# Designing a minibinder against EthD

A glutamate, just past a proline-containing loop, is the only acidic residue in the site studied here on ethyl tert-butyl ether degradation protein EthD.

Target sequence: MIKVSVLYPNKAGVRFDLSYYCNEHMEIVRECLGAACKGIAVDAAISSDPLQPYCAIGHLFFDSVEVFQQAFAPHAERIMGDLPNFTDSQPLVQISDVLMAP

Starting binder: SLLEQVKEKRKIVEKFLEIVEEAKNPDFSILFIMIDIAFKLLKETKKLIKEGKTKEAEETFDKFMRLFRAIKKGVERLLAQ

Co-folded model of the target and the binder:
């Protein structure tokens, strides 16, 4: 199992609409990716203090990198095109093996 | 031909990669990921053409073209900064 993490930097003045992200953006992601995406988790920084490097982090779970790539490619424009509706930030993305989970 | 389109689009994606690399902005990890996927889809399309799997090659190239439009928009945003 792999995880695609989308990390939104915690910069002063950054706009990030957590309600839209959780309720609207992630519905678009579920609609686009369907059964290929095995789970979604969203983290919000507990503190707004700049000590937190990211204000929000989205996690998408897949059986493999290939499954992610095949599912995401046809919907990249729709998924990425939705970003301005909740943020003016450019996220960092990391693809990881899930070695241990709750 | 589809093979000629694959070769043409590969050159364009290579130019996009050069632009993203030269921008000196560390926040473009999503463009690098999308470009990596784009190269893989072009390679798979070319393989399917060589195997005579024309319908599968066309479907794979359509997936590539959808991704390519997203990459192009991302590069345009980068150049507008």
């Amino acid at each position: 199992m792999i995880k695609v993490s989308v990390l939104y930097p915690n910069k002063a003045g950054v706009r990030f609409d957590l309600s839209y992200y959780c309720n609207e953006h992630m519905e678009i992601v579920r609609e686009c990716l369907g059964a290929a995406c095995k789970g979604i988790a969203v983290d919000a920084a507990i503190s707004s203090d700049p000590l937190q490097p990211y204000c929000a982090i989205g996690h998408l779970f897949f059986d493999s990198v290939e499954v992610f790539q095949q599912a995401f490619a046809p919907h990249a424009e729709r998924i990425m095109g939705d970003l301005p509706n909740f943020t003016d930030s450019q996220p960092l993305v990391q693809i990881s093996d899930v070695l241990m989970a709750p | 031909s589809l093979l000629e389109q694959v070769k043409e689009k590969r050159k364009i994606v290579e130019k996009f990669l050069e632009i993203v690399e030269e921008a000196k902005n560390p926040d473009f990890s999503i463009l690098f990921i999308m470009i990596d996927i784009a190269f893989k889809l072009l390679k798979e399309t070319k393989k399917l053409i060589k195997e005579g799997k024309t319908k599968e090659a066309e479907e794979t190239f359509d997936k590539f073209m959808r991704l390519f439009r997203a990459i192009k928009k991302g590069v345009e945003r980068l150049l507008a900064q």

None of these binders was made or assayed; all structures and outcomes are predictions. Each candidate modifies the reference, the best design so far, and its replacements carry forward only if it becomes the new reference. Residues belong to the binder unless marked as the target's.

## 1. R77L

Problem: R77, in helix 3, grazes target Q90. What does leucine do there?

Solution: Predicted binding is greatly reduced. No reliable pose emerges, which so faint an original contact does not explain.

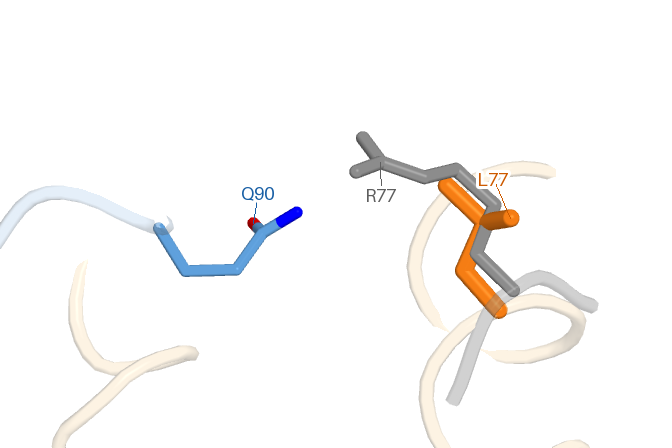
R77L beside target Q90, with the old side chain gray, the new one orange and target residues blue. The close-ups each come from a single predicted structure, whose polar contacts are dashed; some don't hold up in repeat predictions, and the text doesn't count them.

## 2. K40N

Problem: K40, in helix 2, just reaches target Q69. How does asparagine compare?

Solution: It is superior by the score, and this candidate becomes the reference. N40 also only brushes target Q69, so the contacts offer no explanation.

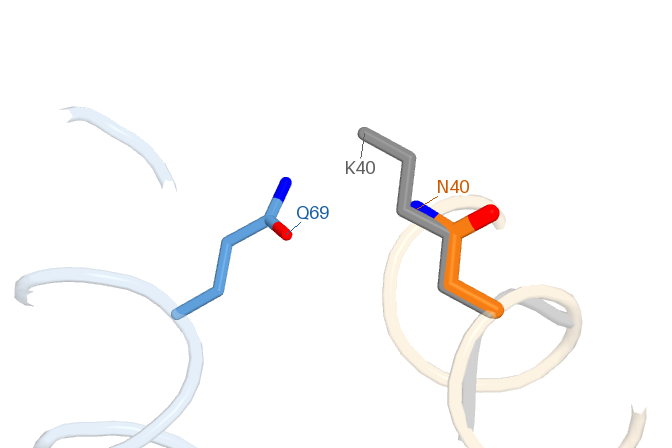
K40N beside target Q69.

## 3. M34F+K63A

Problem: M34 (helix 2) rests against target F72, and K63 (helix 3) hydrogen-bonds to target Q70. What if both change?

Solution: The pair is predicted to diminish binding sharply. F34 meets target F72 and M80, and A63 meets target P74. The cost may lie in lost hydrogen bonds, both K63's and that from S29 to the target's V93 backbone.

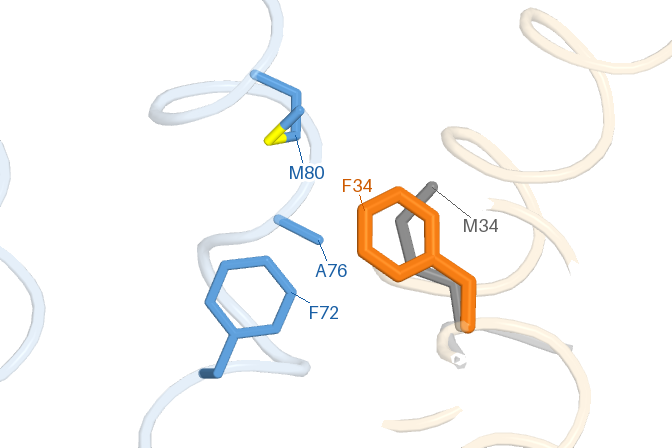
M34F with target F72, A76 and M80.

## 4. I37Y+L67H

Problem: I37 (helix 2) lies against target Q69, and L67 (helix 3) against target A73. How do polar rings fare?

Solution: The candidate is far inferior by the score and has no dependable pose. Either ring might crowd the interface.

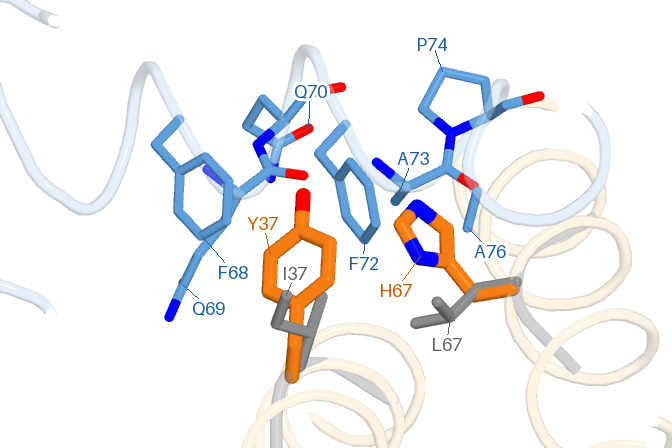
I37Y+L67H laid onto the reference pose, near target Q69, F72 and A73.

## 5. R66N

Problem: R66, in helix 3, leans on target P74. What does a short amide change?

Solution: Predicted binding is reduced, although N66 hydrogen-bonds to the target backbone at P74, A76 and E77. Lost packing elsewhere, S29 against target L92 and K73 against target E77, may outweigh those bonds.

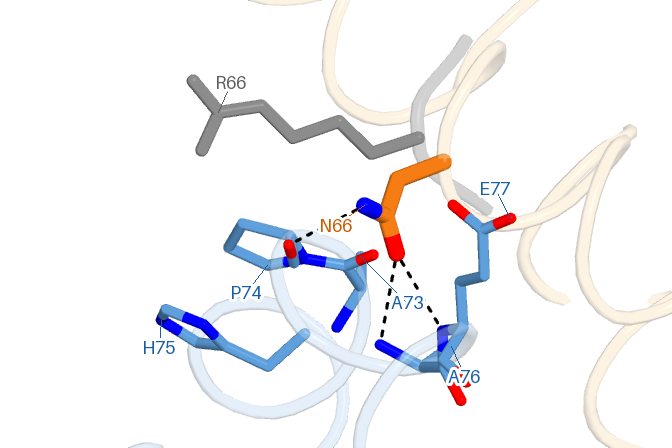
R66N with target P74, A76 and E77.

## 6. L41D

Problem: L41, in helix 2, lightly touches target Q70 and A73. What follows from placing an acid here?

Solution: Predicted binding is greatly reduced, and the pose becomes uncertain. Aspartate is a poor helix former and costly to bury, so it may unsettle the binder itself.

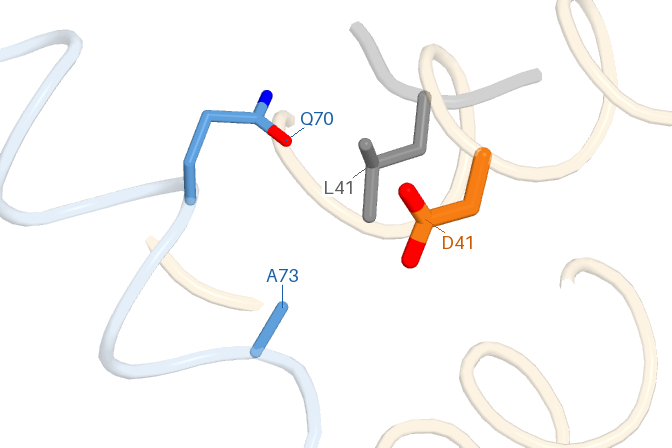
L41D with target Q70 and A73.

## 7. S29W+I33W

Problem: In helix 2, S29 touches target L92 and hydrogen-bonds to the backbone of target V93, a residue I33 also contacts. What do two tryptophans do?

Solution: They are predicted to diminish binding strongly. W33 spreads across target F68, F72, M80 and V93, but W29 lacks the backbone bond, and R69 loses its salt bridge to target E77. The bulk probably displaces neighboring contacts.

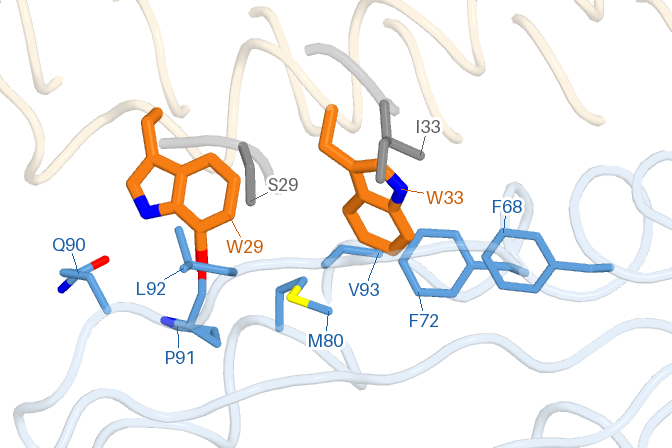
S29W+I33W with target F68, F72, M80, L92 and V93.

## 8. M34F+K63A+R66N

Problem: M34, K63 and R66 contact target F72, Q70 and P74, respectively. What happens when candidates 3 and 5 are combined?

Solution: Predicted binding is improved, and all three replacements join K40N in the reference. F34 covers target F72 and M80, A63 meets target P74, and N66 hydrogen-bonds to the target backbone at P74, A76 and E77. Neither part helps separately; perhaps shortening both helix 3 side chains lets the amide and ring settle together.

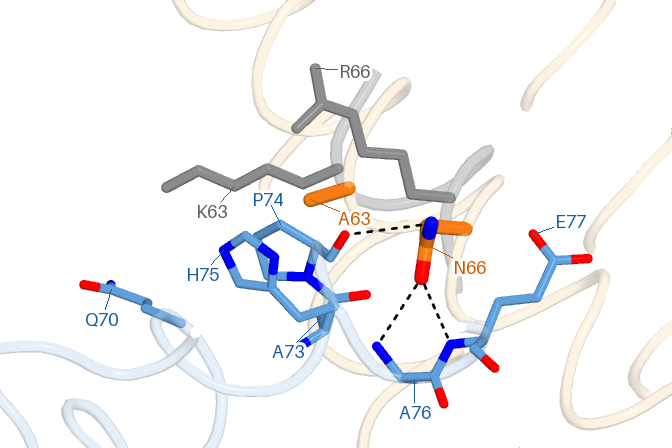
K63A+R66N with target Q70, P74, A76 and E77.

## 9. F34L+L67F

Problem: F34 sits against target F72 and M80, and L67 against target A73 and A76. What if they trade side chains?

Solution: The swap is far inferior by the score, with no reliable pose. Composition is unchanged, which suggests that the placement of bulk matters.

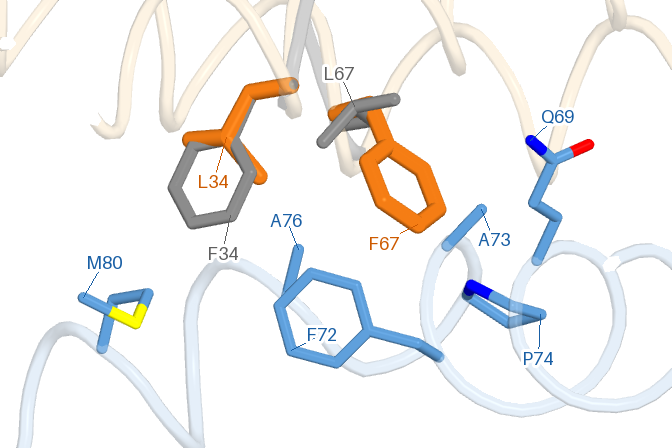
F34L+L67F laid onto the reference pose, near target F72, A73, A76 and M80.

## 10. F34L+R69D

Problem: F34 contacts target F72 and M80, while R69 (helix 3) forms a salt bridge with target E77. How do leucine and aspartate compare?

Solution: Predicted binding is sharply reduced. L34 keeps only target M80, and D69 puts a negative charge beside target E77. Repulsion and thinner packing may both contribute.

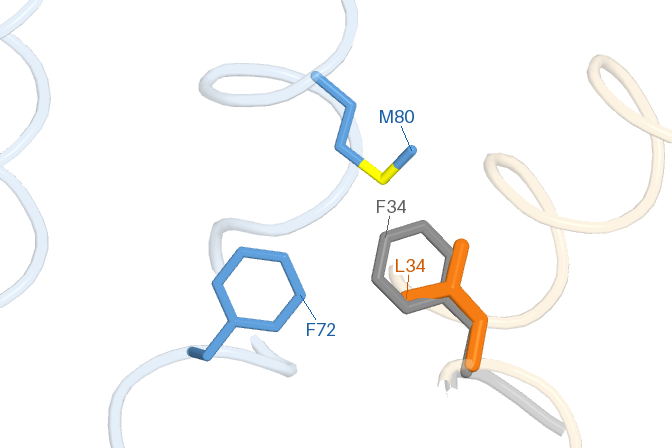
F34L with target F72 and M80.

## 11. A63W

Problem: A63 rests on target P74. What does tryptophan do in its place?

Solution: It is predicted to diminish binding severely, leaving no trustworthy pose. There is probably too little room beside the target loop.

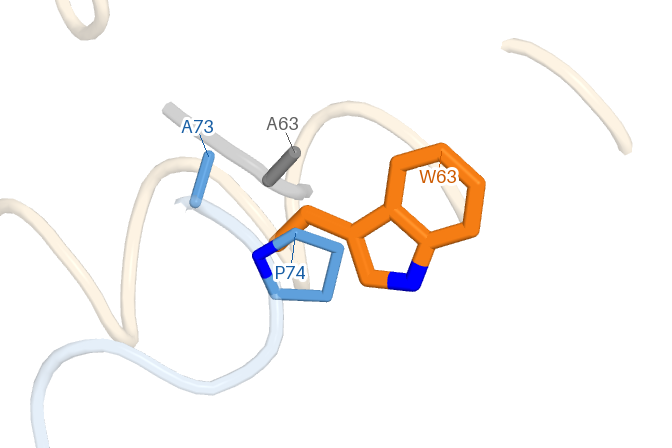
A63W with target A73 and P74.

## 12. N66E

Problem: N66 hydrogen-bonds to the target backbone at P74, A76 and E77. How does glutamate fare?

Solution: It is far inferior by the score. E66 still touches target P74 but loses those bonds and sits near the like-charged target E77. Unlike asparagine, its side chain cannot donate hydrogen bonds, which likely adds to the mismatch.

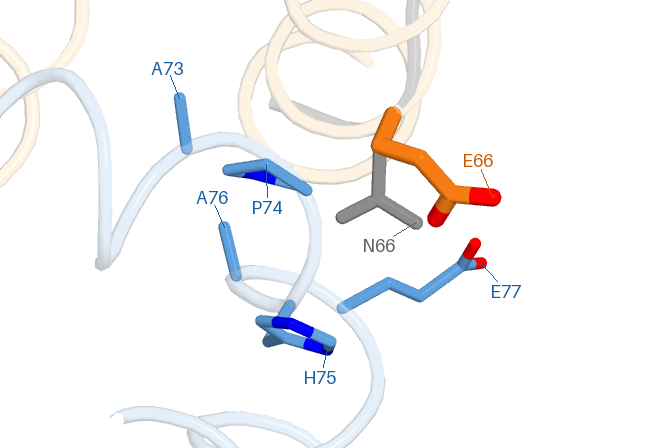
N66E with target P74, A76 and E77.

## 13. L67F+R69K

Problem: L67 contacts target A73 and A76, and R69 pairs with target E77. What if each changes within its chemical class?

Solution: Predicted binding is greatly reduced, and no clear pose forms. L67F, shared with candidate 9, may be too bulky, but it is not isolated in either.

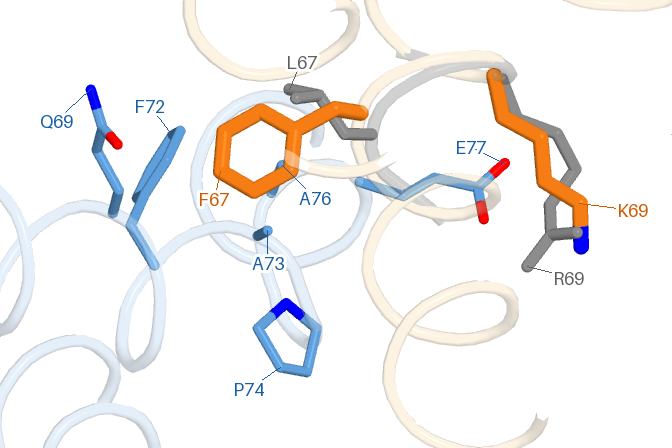
L67F+R69K laid onto the reference pose, near target A73, A76 and E77.

## 14. F28S+N66I+L67M

Problem: Loop residue F28 touches target Q90, N66 bonds to the target backbone, and L67 meets target A73 and A76. What does replacing all three do?

Solution: The trio is predicted to diminish binding strongly. M67 keeps leucine's partners, but S28 has no stable contact, I66 makes no hydrogen bonds, and D27 loses its salt bridge to target K11. Any of these losses could matter.

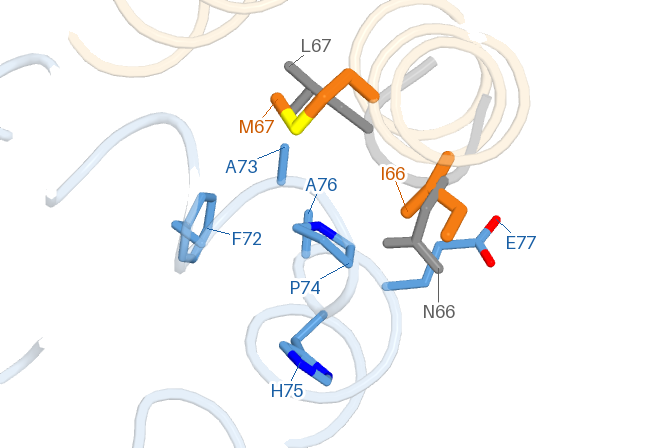
N66I+L67M with target A73, P74, A76 and E77.

## 15. F28Y+F34L+N66S

Problem: F28 meets target Q90, F34 covers target F72 and M80, and N66 bonds to the target backbone. How do related side chains perform?

Solution: The candidate is inferior by the score. Y28 and L34 keep those partners, and S66 bonds to the target backbone at A73, P74 and E77, but L67 loses its packing against target A73. The smaller side chains may fit less snugly.

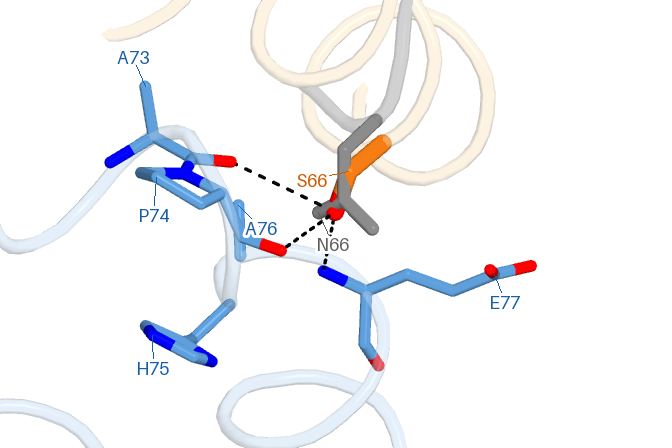
N66S with target A73, P74 and E77.

## 16. D36Q

Problem: D36, in helix 2, skims target Q69. What does removing its charge do?

Solution: Predicted binding is essentially unchanged, so the reference keeps D36. Q36 makes no lasting target contact, suggesting a peripheral position.

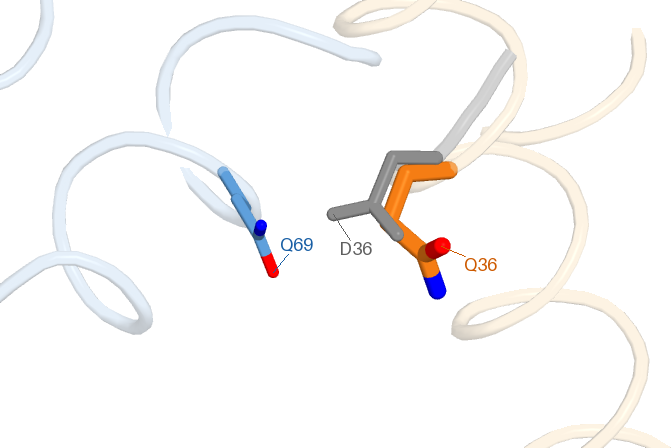
D36Q beside target Q69.

## 17. I30Y+R77L

Problem: I30, in helix 2, lies against target V93, and R77 grazes target Q90. What do tyrosine and leucine do together?

Solution: They are predicted to boost binding, and both enter the reference. Y30 spans target M80, Q90 and V93 and hydrogen-bonds to that glutamine, while L77 remains marginal. The contacts and candidate 1 point toward tyrosine as the cause, but it is not tried alone.

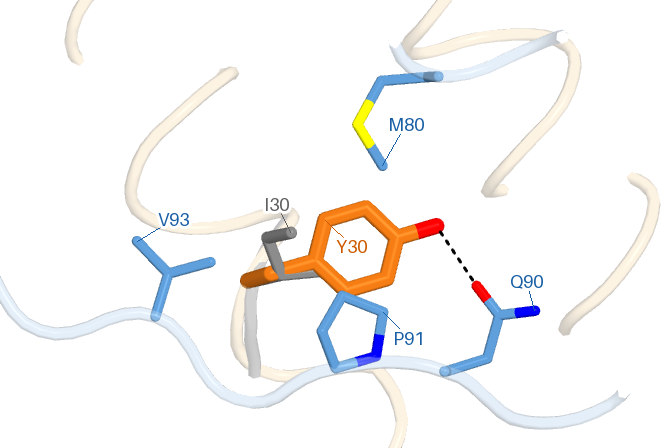
I30Y with target M80, Q90 and V93.

## 18. N40K+K73R

Problem: N40 brushes target Q69, and K73 (helix 3) forms a salt bridge with target E77. What do lysine and arginine change?

Solution: Predicted binding is about unchanged, and the reference stands. K40 still brushes target Q69, while R73 holds no steady contact. This salt bridge may be dispensable, unless the replacements offset each other.

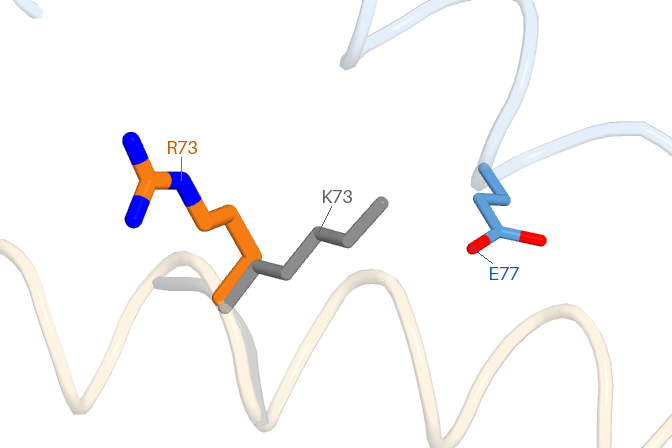
K73R beside target E77.

## 19. F34Y+L41P+L67Y

Problem: F34 covers target F72 and M80, L41 grazes target A73, and L67 contacts target A73 and A76. What do two tyrosines and a proline do?

Solution: The candidate is far inferior by the score and docks differently. Y34 and Y67 bond to the target backbone at V93 and P91, respectively, and P41 grazes target Q90. Proline may distort helix 2, or the tyrosines may not fit the earlier pose.

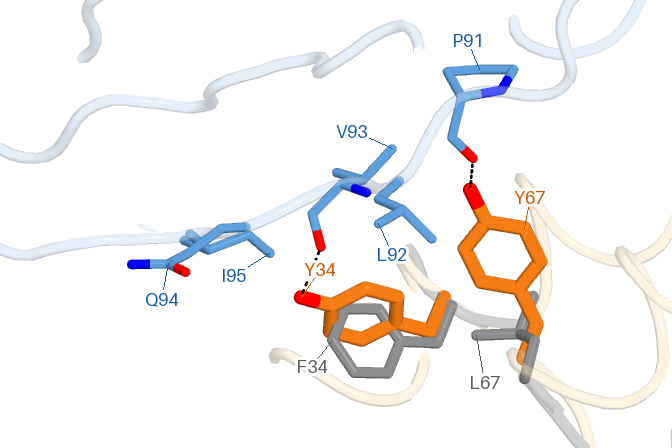
F34Y+L67Y near target P91, V93 and I95, with the old binder laid onto the new pose.

## What the predictions favor

Candidate 17 is the best overall. It carries I30Y+M34F+K40N+K63A+R66N+R77L, is far superior to the start by the score, and has a confidently predicted interface.

Final binder: SLLEQVKEKRKIVEKFLEIVEEAKNPDFSYLFIFIDIAFNLLKETKKLIKEGKTKEAEETFDAFMNLFRAIKKGVELLLAQ

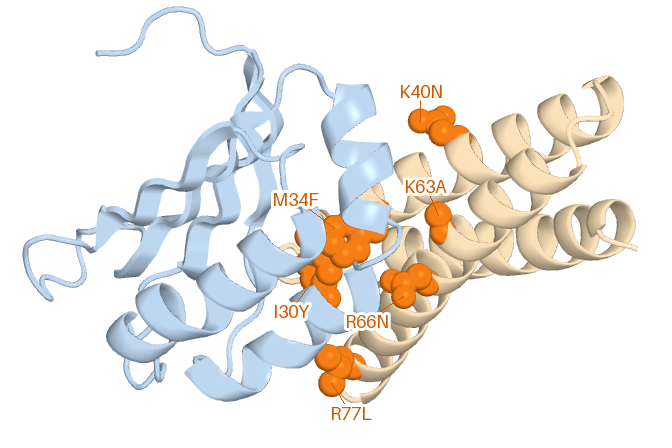
The final complex, with the target pale blue, the binder pale orange and side chains that differ from the start as orange spheres.

On helix 2, the predictions favor aromatic Y30 and F34, alongside the smaller I33 and I37, over the target's hydrophobic F68, F72, M80 and V93. Y30 adds a hydrogen bond to target Q90, and in the preceding loop D27 pairs with target K11.

On helix 3, they favor small A63 and A70, with leucine at 67, against target A73, P74 and A76. Asparagine at 66 bonds to the target backbone and is favored together with F34 and A63. Positive R69 complements target E77.

The predictions disfavor acids near target E77 or at binder position 41, and tryptophan at 63. Candidates with rings at 67, tryptophans at both 29 and 33, or proline in helix 2 also fare poorly, though those effects are not isolated. Replacements are best judged in combination, since changes that lower predicted binding separately can raise it together.